Editing a minibinder against a MarR family regulator

The target is a DNA-binding transcriptional regulator of the MarR family, from Halomonadaceae.

Target sequence: MPPDDDAKLDLEGFLPYRLSNLAERISQALSSIYAEQFDLTIAQWRIVAWLQQEGTLTAKRICQLTAMDKARVSRAVSQLLERELIERRRDPDDQRTLWLSLAPDGLALLDELIPRALDWESQLTETLSATEYRELFRLLAKVDSGLARCISAATTRQT

Starting binder sequence: MSEREEKFEAIILKYMPELDDLSEDEIADRLQKALSSAGLNDYSREEIYRAYKEFYRNLFGDDQ

Predicted starting complex, target first:
Amino acid sequence: MPPDDDAKLDLEGFLPYRLSNLAERISQALSSIYAEQFDLTIAQWRIVAWLQQEGTLTAKRICQLTAMDKARVSRAVSQLLERELIERRRDPDDQRTLWLSLAPDGLALLDELIPRALDWESQLTETLSATEYRELFRLLAKVDSGLARCISAATTRQT
Amino acid sequence: MSEREEKFEAIILKYMPELDDLSEDEIADRLQKALSSAGLNDYSREEIYRAYKEFYRNLFGDDQ
Repeated sequence: MPPDDDAKLDLEGFLPYRLSNLAERISQALSSIYAEQFDLTIAQWRIVAWLQQEGTLTAKRICQLTAMDKARVSRAVSQLLERELIERRRDPDDQRTLWLSLAPDGLALLDELIPRALDWESQLTETLSATEYRELFRLLAKVDSGLARCISAATTRQT
Repeated sequence: MSEREEKFEAIILKYMPELDDLSEDEIADRLQKALSSAGLNDYSREEIYRAYKEFYRNLFGDDQ
């Protein structure tokens, strides 16, 4: 029987905390690239980056890809539209569907921002070998799969 | 789409993040005030709420 209040958590060895803390510190440091020079929030940055990769997306799909809720996506999309960095267009074959895509100013912004973000990543990881870099991503993918199973099992138990 | 409809949708989009936790009546009140300030005074509360719901659905594609 463990004693009362004797359970202690080694935060440096607790993976959820370690990843959360590192991700937050990385996000804060990377924000100097997109916030100070381009005036983007992290939510806005994520959205324009996904639009650059995918071309056109609905706000619903943006929520799925970014793991951000509707309110956070709605705020960021509204701000990006107001700044004319993205544009909206109704689907000509389905007027219920509203597509979001990069506007010309958004494309120009990303042409300047992306190289700086990639250079920052290279500096962050310069102490990793090419093999270590690929292994890091492989291990992250395995943890990601484990998380997906944990979430799915919890959802199934509640239904 | 007419300039009037574009202005209406722009107003809905601008205020949409503030409306997520509000009741139907509160949403109609907030948008009616914003529309009136923009010179769009001839919409009923029911029309405003219906337009908000339809625009939200079109933006997020969510029927829930």

All structures and binding effects here are computed rather than measured, so they may be mistaken.

Round 1. Problem: With the starting binder as the template, is there any binding benefit from p.Leu13Gln? Solution: None; it is a predicted liability. Leu13, in the binder's first helix, packs against target Leu81 and makes a backbone hydrogen bond to target Ser78. With glutamine, the binder cannot be placed reliably on the target. A polar amide is probably a poor substitute for a side chain that covers a hydrophobic spot. The edit is dropped.

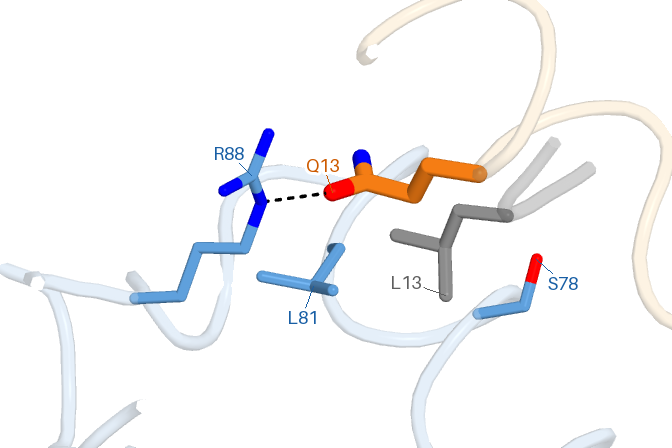
The p.Leu13Gln edit near target Ser78, Leu81 and Arg88, with the old side chain gray, the new one orange and target residues blue. In every panel, a dashed line is a polar contact in that particular model; the text goes by what most predictions agree on, which may be fewer bonds.

Round 2. Problem: Give me a call on p.Phe60Arg + p.Asp62Glu: keep, cut, or indifferent? Solution: Cut; predicted binding worsens. Phe60, in the binder's third helix, rests against target Ala59, Cys63, Lys70, Val73 and Ser74, while the binder's loop residue Asp62 has no lasting contact. The variant has no dependable pose. Putting a positive charge in a partly hydrophobic site beside a lysine is the likelier cause, though the edits are not tested apart.

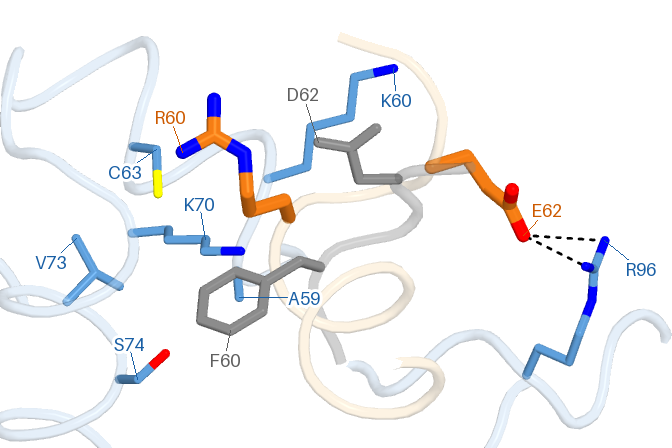
The p.Phe60Arg + p.Asp62Glu edits, with target Ala59, Lys60, Cys63, Lys70, Val73, Ser74 and Arg96.

Round 3. Problem: Explain how p.Asp63Pro changes binding to the target. Solution: It leaves predicted binding about as is. Asp63 lies in the binder's tail and makes no stable contact in this template, so there may be little to lose. The proline variant's placement is uncertain, however, which limits any structural reading. The template stays.

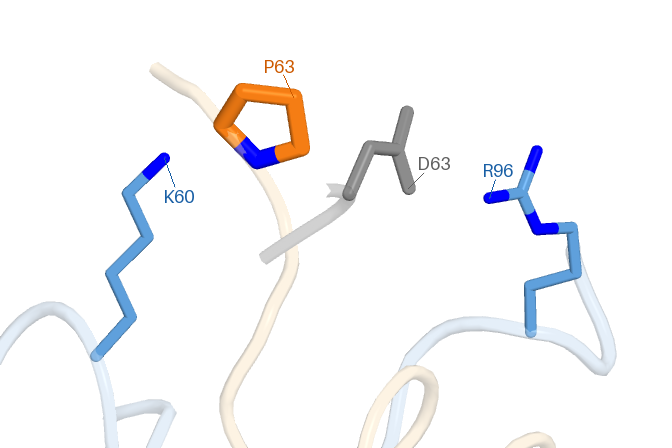
The p.Asp63Pro variant laid onto the earlier design's pose, with target Lys60 and Arg96.

Round 4. Problem: I'd welcome your opinion on whether p.Arg57Trp + p.Phe60His pushes the binder's affinity up or down. Solution: Down, by prediction. Arg57, in the binder's third helix, sits near the like charge of target Arg96, and tryptophan would remove that repulsion. But histidine is smaller and more polar than the binder's Phe60, and may fill its site poorly. No trustworthy pose emerges, and the edits cannot be judged separately. Both are dropped.

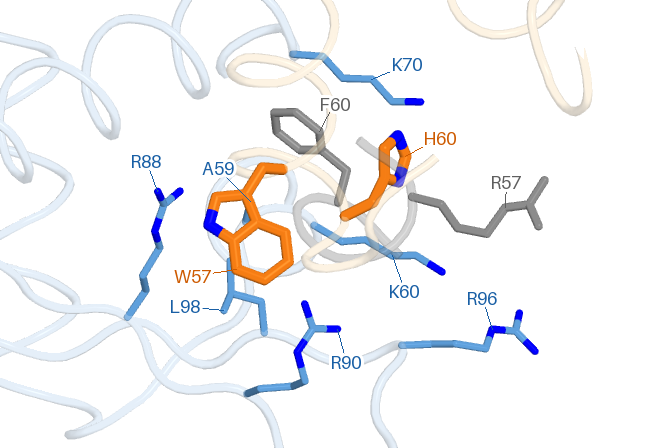
The p.Arg57Trp + p.Phe60His edits, with target residues including Ala59, Lys70, Arg96 and Leu98.

Round 5. Problem: Could I trouble you to assess whether p.Phe60Leu makes a better or a worse binder? Solution: A worse binder, as modelled. The ring that lies against target Ala59, Cys63 and Lys70 is gone, and the binder finds no clear placement. Since leucine is also hydrophobic, this lone edit suggests that the site needs phenylalanine's size or flat shape as well. Phe60 stays in the binder.

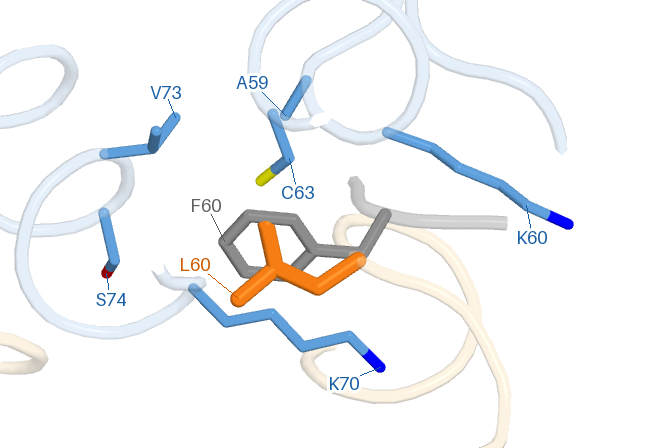
The p.Phe60Leu edit, with target Ala59, Lys60, Cys63, Lys70, Val73 and Ser74.

Round 6. Problem: Is there any binding benefit from p.Asn58Ser? Solution: Yes, a large predicted benefit. Asn58, in the binder's third helix, leans on target Arg96; serine instead forms a backbone-to-backbone hydrogen bond with Leu98, on a target strand. The smaller side chain may let the main chains approach. The binder also resettles: its Leu13 gives up the bond to target Ser78 and contact with Leu81 while gaining Ser74, its Pro17 gains target Ala71 and Ser74, and its Phe60 leaves target Val73. This variant becomes the template.

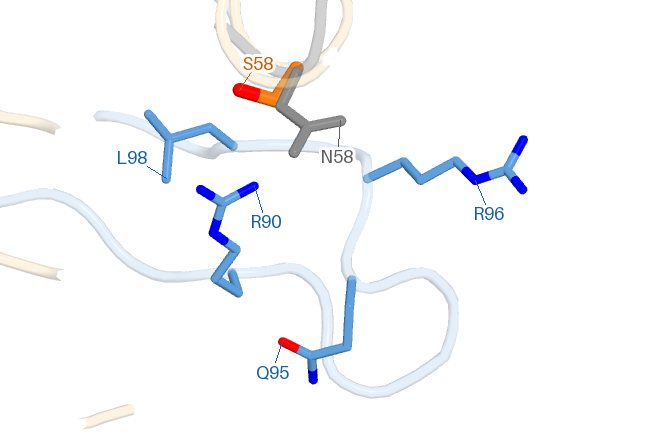
The p.Asn58Ser edit, with target Arg90, Gln95, Arg96 and Leu98.

Round 7. Problem: Give me a call on p.Phe55Val: keep, cut, or indifferent? Solution: Cut; computed binding worsens. Phe55, in the binder's third helix, packs against target Leu98, whereas valine only grazes target Arg90 and is presumably too short. The binder's first helix gains contacts with target Arg88 and a backbone hydrogen bond to Ser78, but loses packing on target Ala71, Ser74 and Ser78.

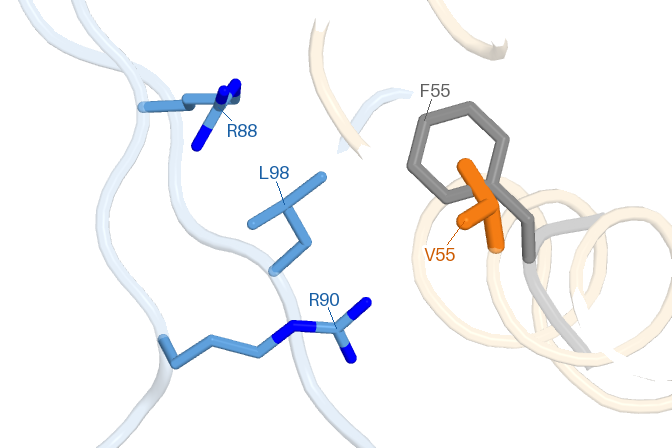
The p.Phe55Val edit, with target Arg88, Arg90 and Leu98.

Round 8. Problem: Explain briefly how p.Leu59Tyr + p.Phe60Asp changes binding. Solution: It severely erodes predicted binding. The binder's Leu59 packs against target Ala59 and Leu98, and its backbone bonds to those of target Ala59 and Lys60. Tyrosine may crowd that space, while aspartate swaps the neighboring ring for a small charged group. Either could explain why no reliable pose remains. Both are discarded.

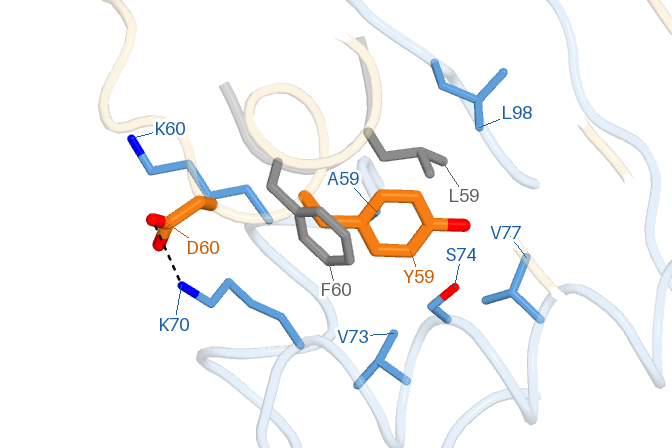
The p.Leu59Tyr + p.Phe60Asp edits, with target residues including Ala59, Lys60, Lys70 and Leu98.

Round 9. Problem: In your opinion, does p.Arg57Tyr push affinity up or down? Solution: Up, in the prediction. The binder's Arg57 only brushes Arg96 on a target loop, whereas tyrosine packs against it. An aromatic ring can lie along an arginine without repelling it, which plausibly explains the gain. It also hints that the histidine was the trouble in round 4, although tryptophan is never tested alone. Tyr57 joins the template.

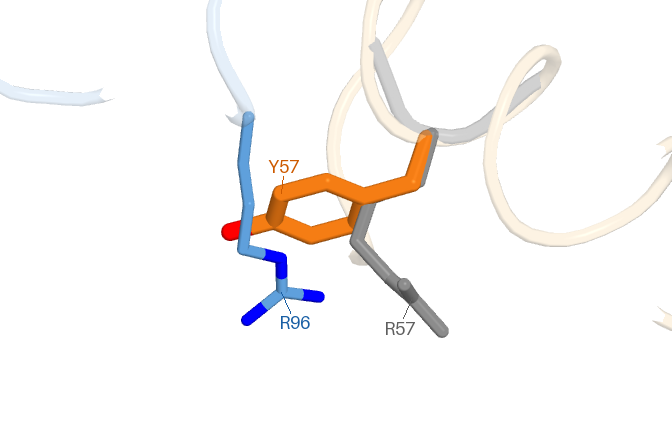
The p.Arg57Tyr edit beside target Arg96.

Round 10. Problem: Could you assess whether p.Glu9Leu makes a better or a worse binder? Solution: A much worse binder, by prediction. Glu9, in the binder's first helix, forms salt bridges with Arg88 and Arg90 on a target strand. Leucine packs against target Arg88 and Leu98 but cannot pair with their neighborhood's positive charge, and the binder's Phe55 loses its hold on target Leu98. New contacts from binder Met1, Glu6 and Leu13 apparently do not compensate. Glu9 stays.

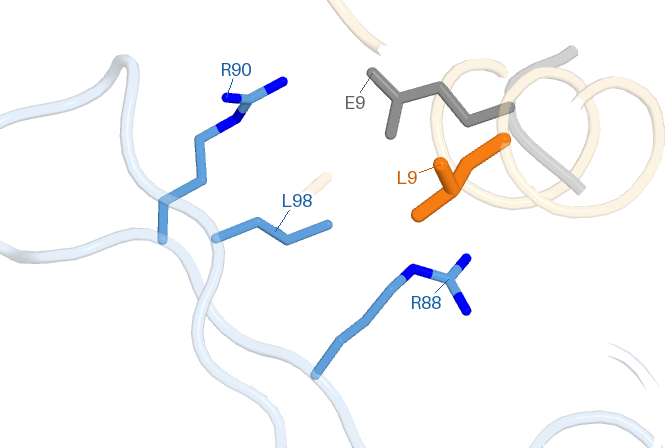
The p.Glu9Leu edit, with target Arg88, Arg90 and Leu98.

Round 11. Problem: Is there any binding benefit from p.Leu59Met? Solution: No benefit and no harm are predicted. Methionine keeps the backbone bonds to target Ala59 and Lys60 and the packing on Ala59. It also reaches target Leu98, and binder Glu6 gains a backbone hydrogen bond to target Arg88, with no evident payoff. A flexible hydrophobic chain seems to serve as well as leucine. The template is unchanged.

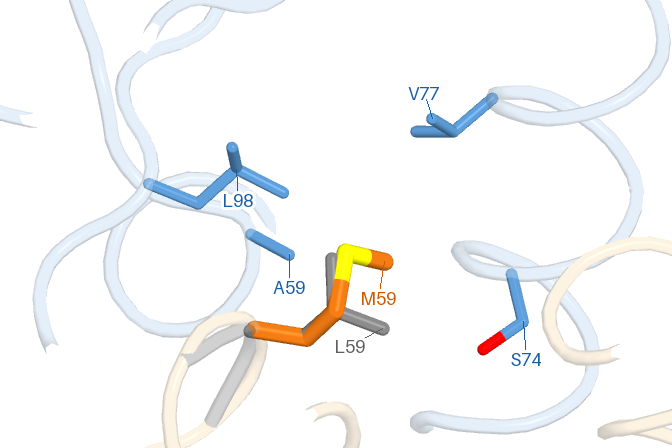
The p.Leu59Met edit, with target Ala59, Ser74, Val77 and Leu98.

Round 12. Problem: Give me a call on p.Phe8Met + p.Pro17Ala: keep, cut, or indifferent? Solution: Keep; predicted binding improves. Both sit in the binder's first helix. Position 8 has no steady contact before or after, and Ala17 packs against target Ala71 and Arg75 just as proline does, so contacts do not explain the gain. Alanine may make a more regular helix, or methionine may suit the binder's own fold, but neither edit is isolated. Both enter the template.

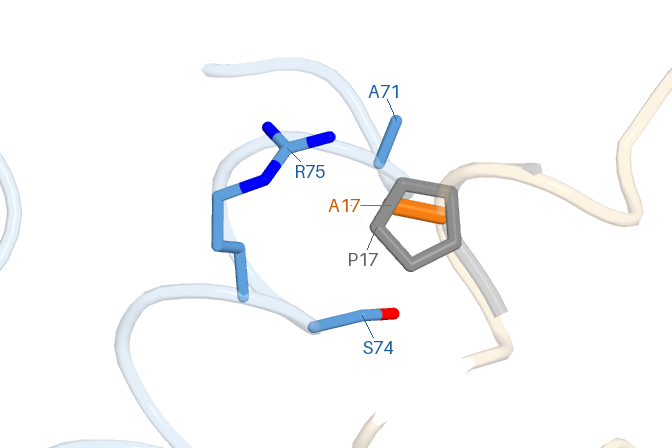
The p.Pro17Ala edit, with target Ala71, Ser74 and Arg75.

Round 13. Problem: Explain how p.Glu5Gln changes binding. Solution: It leaves modelled binding essentially as is. Neither side chain holds on to the target from this early position in the binder's first helix, so the charge here seems dispensable, unlike that of binder Glu9. The edit is not adopted.

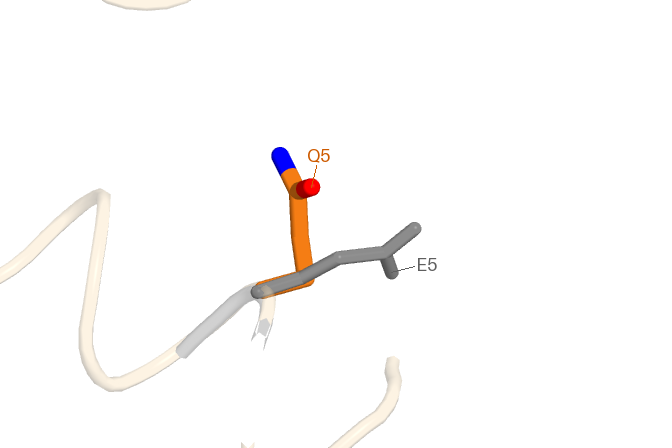
The p.Glu5Gln edit, with no target residue close enough to be drawn.

Round 14. Problem: I'd welcome your view on whether p.Lys14Phe + p.Leu59Arg pushes affinity up or down. Solution: Sharply down, as computed. The binder's Lys14, in its first helix, only skims target Ser78 and Glu82, while its Leu59 packs on target Ala59 and bonds to the Lys60 backbone. The variant cannot be positioned with confidence. A charge in leucine's hydrophobic surroundings is a plausible cause, but the phenylalanine may contribute. Neither is kept.

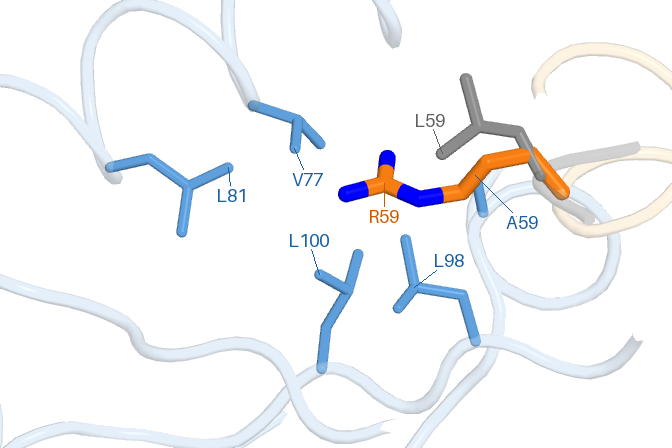
The p.Leu59Arg edit, with the variant laid onto the earlier design's pose, near target Ala59, Val77, Leu81, Leu98 and Leu100.

Round 15. Problem: Could I trouble you to assess whether p.Glu9Ile + p.Gln64Ser makes a better or a worse binder? Solution: A far worse binder, as modelled. Isoleucine gives up the salt bridges to target Arg88 and Arg90 and scarcely reaches Arg88; a new bridge from binder Glu6 to that arginine does not rescue it. At the binder's tail, position 64 merely trades a glancing touch on target Lys70 for one on Lys60. Round 10 makes the lost glutamate the likelier cause. Both edits are dropped.

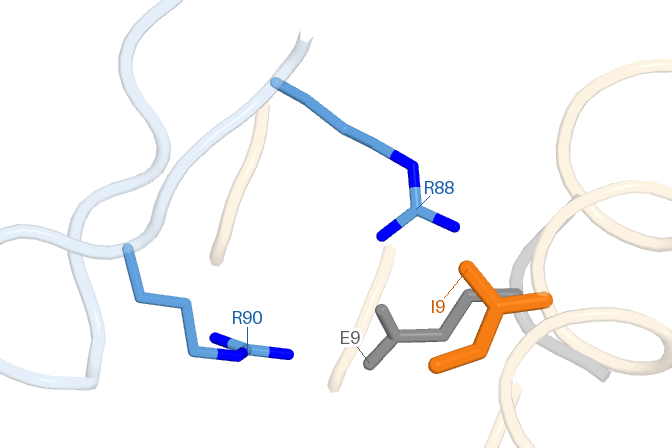
The p.Glu9Ile edit, with target Arg88 and Arg90.

Round 16. Problem: Is there any binding benefit from p.Glu18Asp? Solution: No benefit, no harm, in the prediction. The edit shortens an acidic side chain in the binder's first helix while preserving its charge, and neither version engages the target steadily. The template stands.

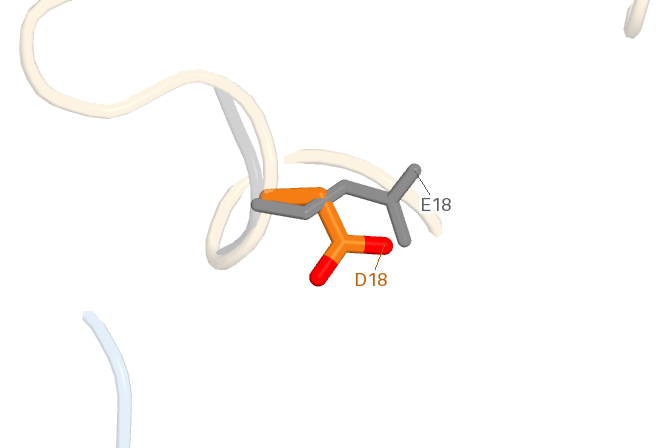
The p.Glu18Asp edit, with no target residue near enough to be shown.

Round 17. Problem: Give me a call on p.Phe60Glu: keep, cut, or indifferent? Solution: Cut; predicted binding worsens greatly. The binder's Phe60 packs against target Ala59, Cys63 and Lys70, and glutamate leaves no credible pose. An acid might seem a good partner for that lysine, but the site apparently needs a broad nonpolar surface, consistent with the other replacements here.

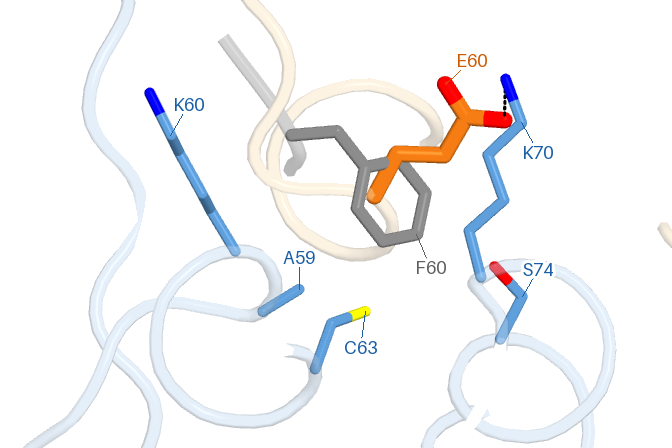
The p.Phe60Glu edit, with target Ala59, Lys60, Cys63, Lys70 and Ser74.

Round 18. Problem: Explain briefly how p.Asn41Ser changes binding. Solution: It leaves expected binding about the same. Position 41 is in a binder loop, and neither small polar residue has a lasting target contact. A backbone hydrogen bond between binder Asp63 and target Lys70 disappears at no apparent cost. The edit is not carried forward.

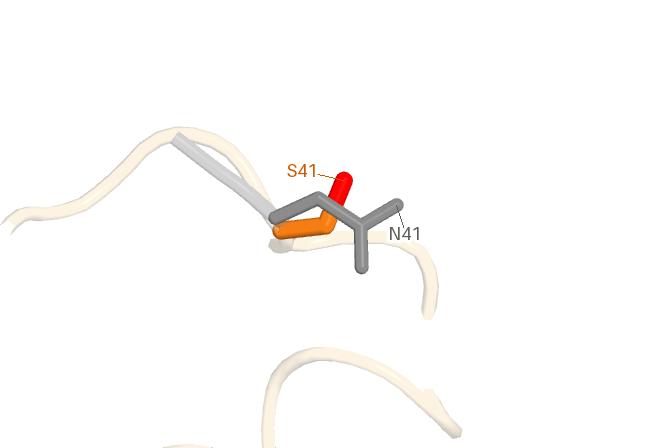
The p.Asn41Ser edit, with no target residue within drawing range.

Round 19. Problem: In your opinion, does p.Arg4Glu push affinity up or down? Solution: Neither direction, it seems from the prediction. The charge is reversed near the start of the binder's first helix, where neither residue has a steady target partner. The bond from binder Asp63 to target Lys70 is again lost, suggesting that it matters little. The template is retained.

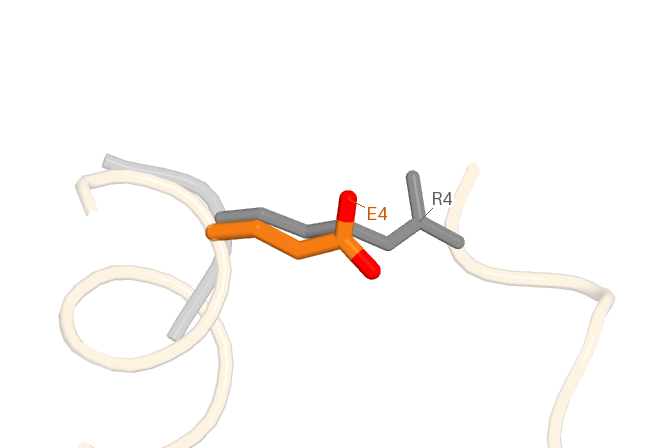
The p.Arg4Glu edit, with no target residue close enough to appear.

The best design carries p.Phe8Met + p.Pro17Ala + p.Arg57Tyr + p.Asn58Ser. It is predicted to bind far better than the starting binder, and its interface is modelled with confidence.

Final binder sequence: MSEREEKMEAIILKYMAELDDLSEDEIADRLQKALSSAGLNDYSREEIYRAYKEFYYSLFGDDQ

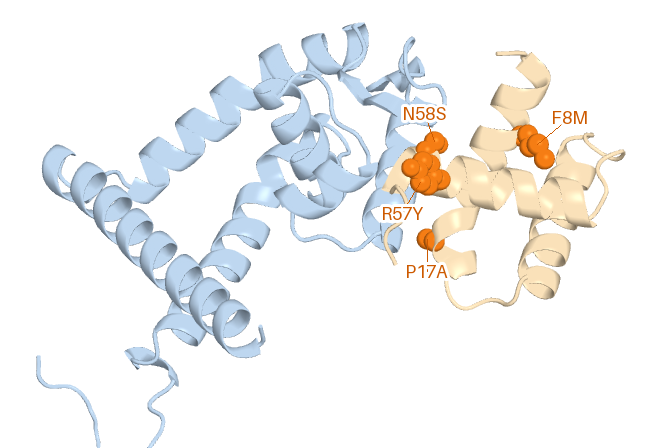
The whole final complex, with the target pale blue, the binder pale orange and the side chains that differ from the start as orange spheres.

On the binder's first helix, the predictions favor glutamate at position 9, paired with target Arg88 and Arg90, and leucine at 13, against target Ser74, Val77 and Ser78. Binder Ala17 fits against target Ala71 and Arg75, though its benefit is seen only together with Met8.

On the third helix, they favor phenylalanine at 55 against target Leu98, tyrosine at 57 along target Arg96, and a small serine at 58 with its backbone bonded to target Leu98. Position 59 takes leucine or methionine beside target Ala59, and position 60 wants phenylalanine against target Ala59, Cys63 and Lys70. Binder Met16 also packs on target Ser74, and binder Tyr56 hydrogen-bonds to target Lys70, but neither is tested by an edit.

The predictions argue against a hydrophobic residue at binder position 9, a polar one at 13, a short one at 55, and giving up the phenylalanine at 60. Tyrosine and arginine at 59 are suspect, though each is tried only alongside another edit. The edits tried at positions 4, 5, 18 and 41, which lack steady target contacts, make little predicted difference.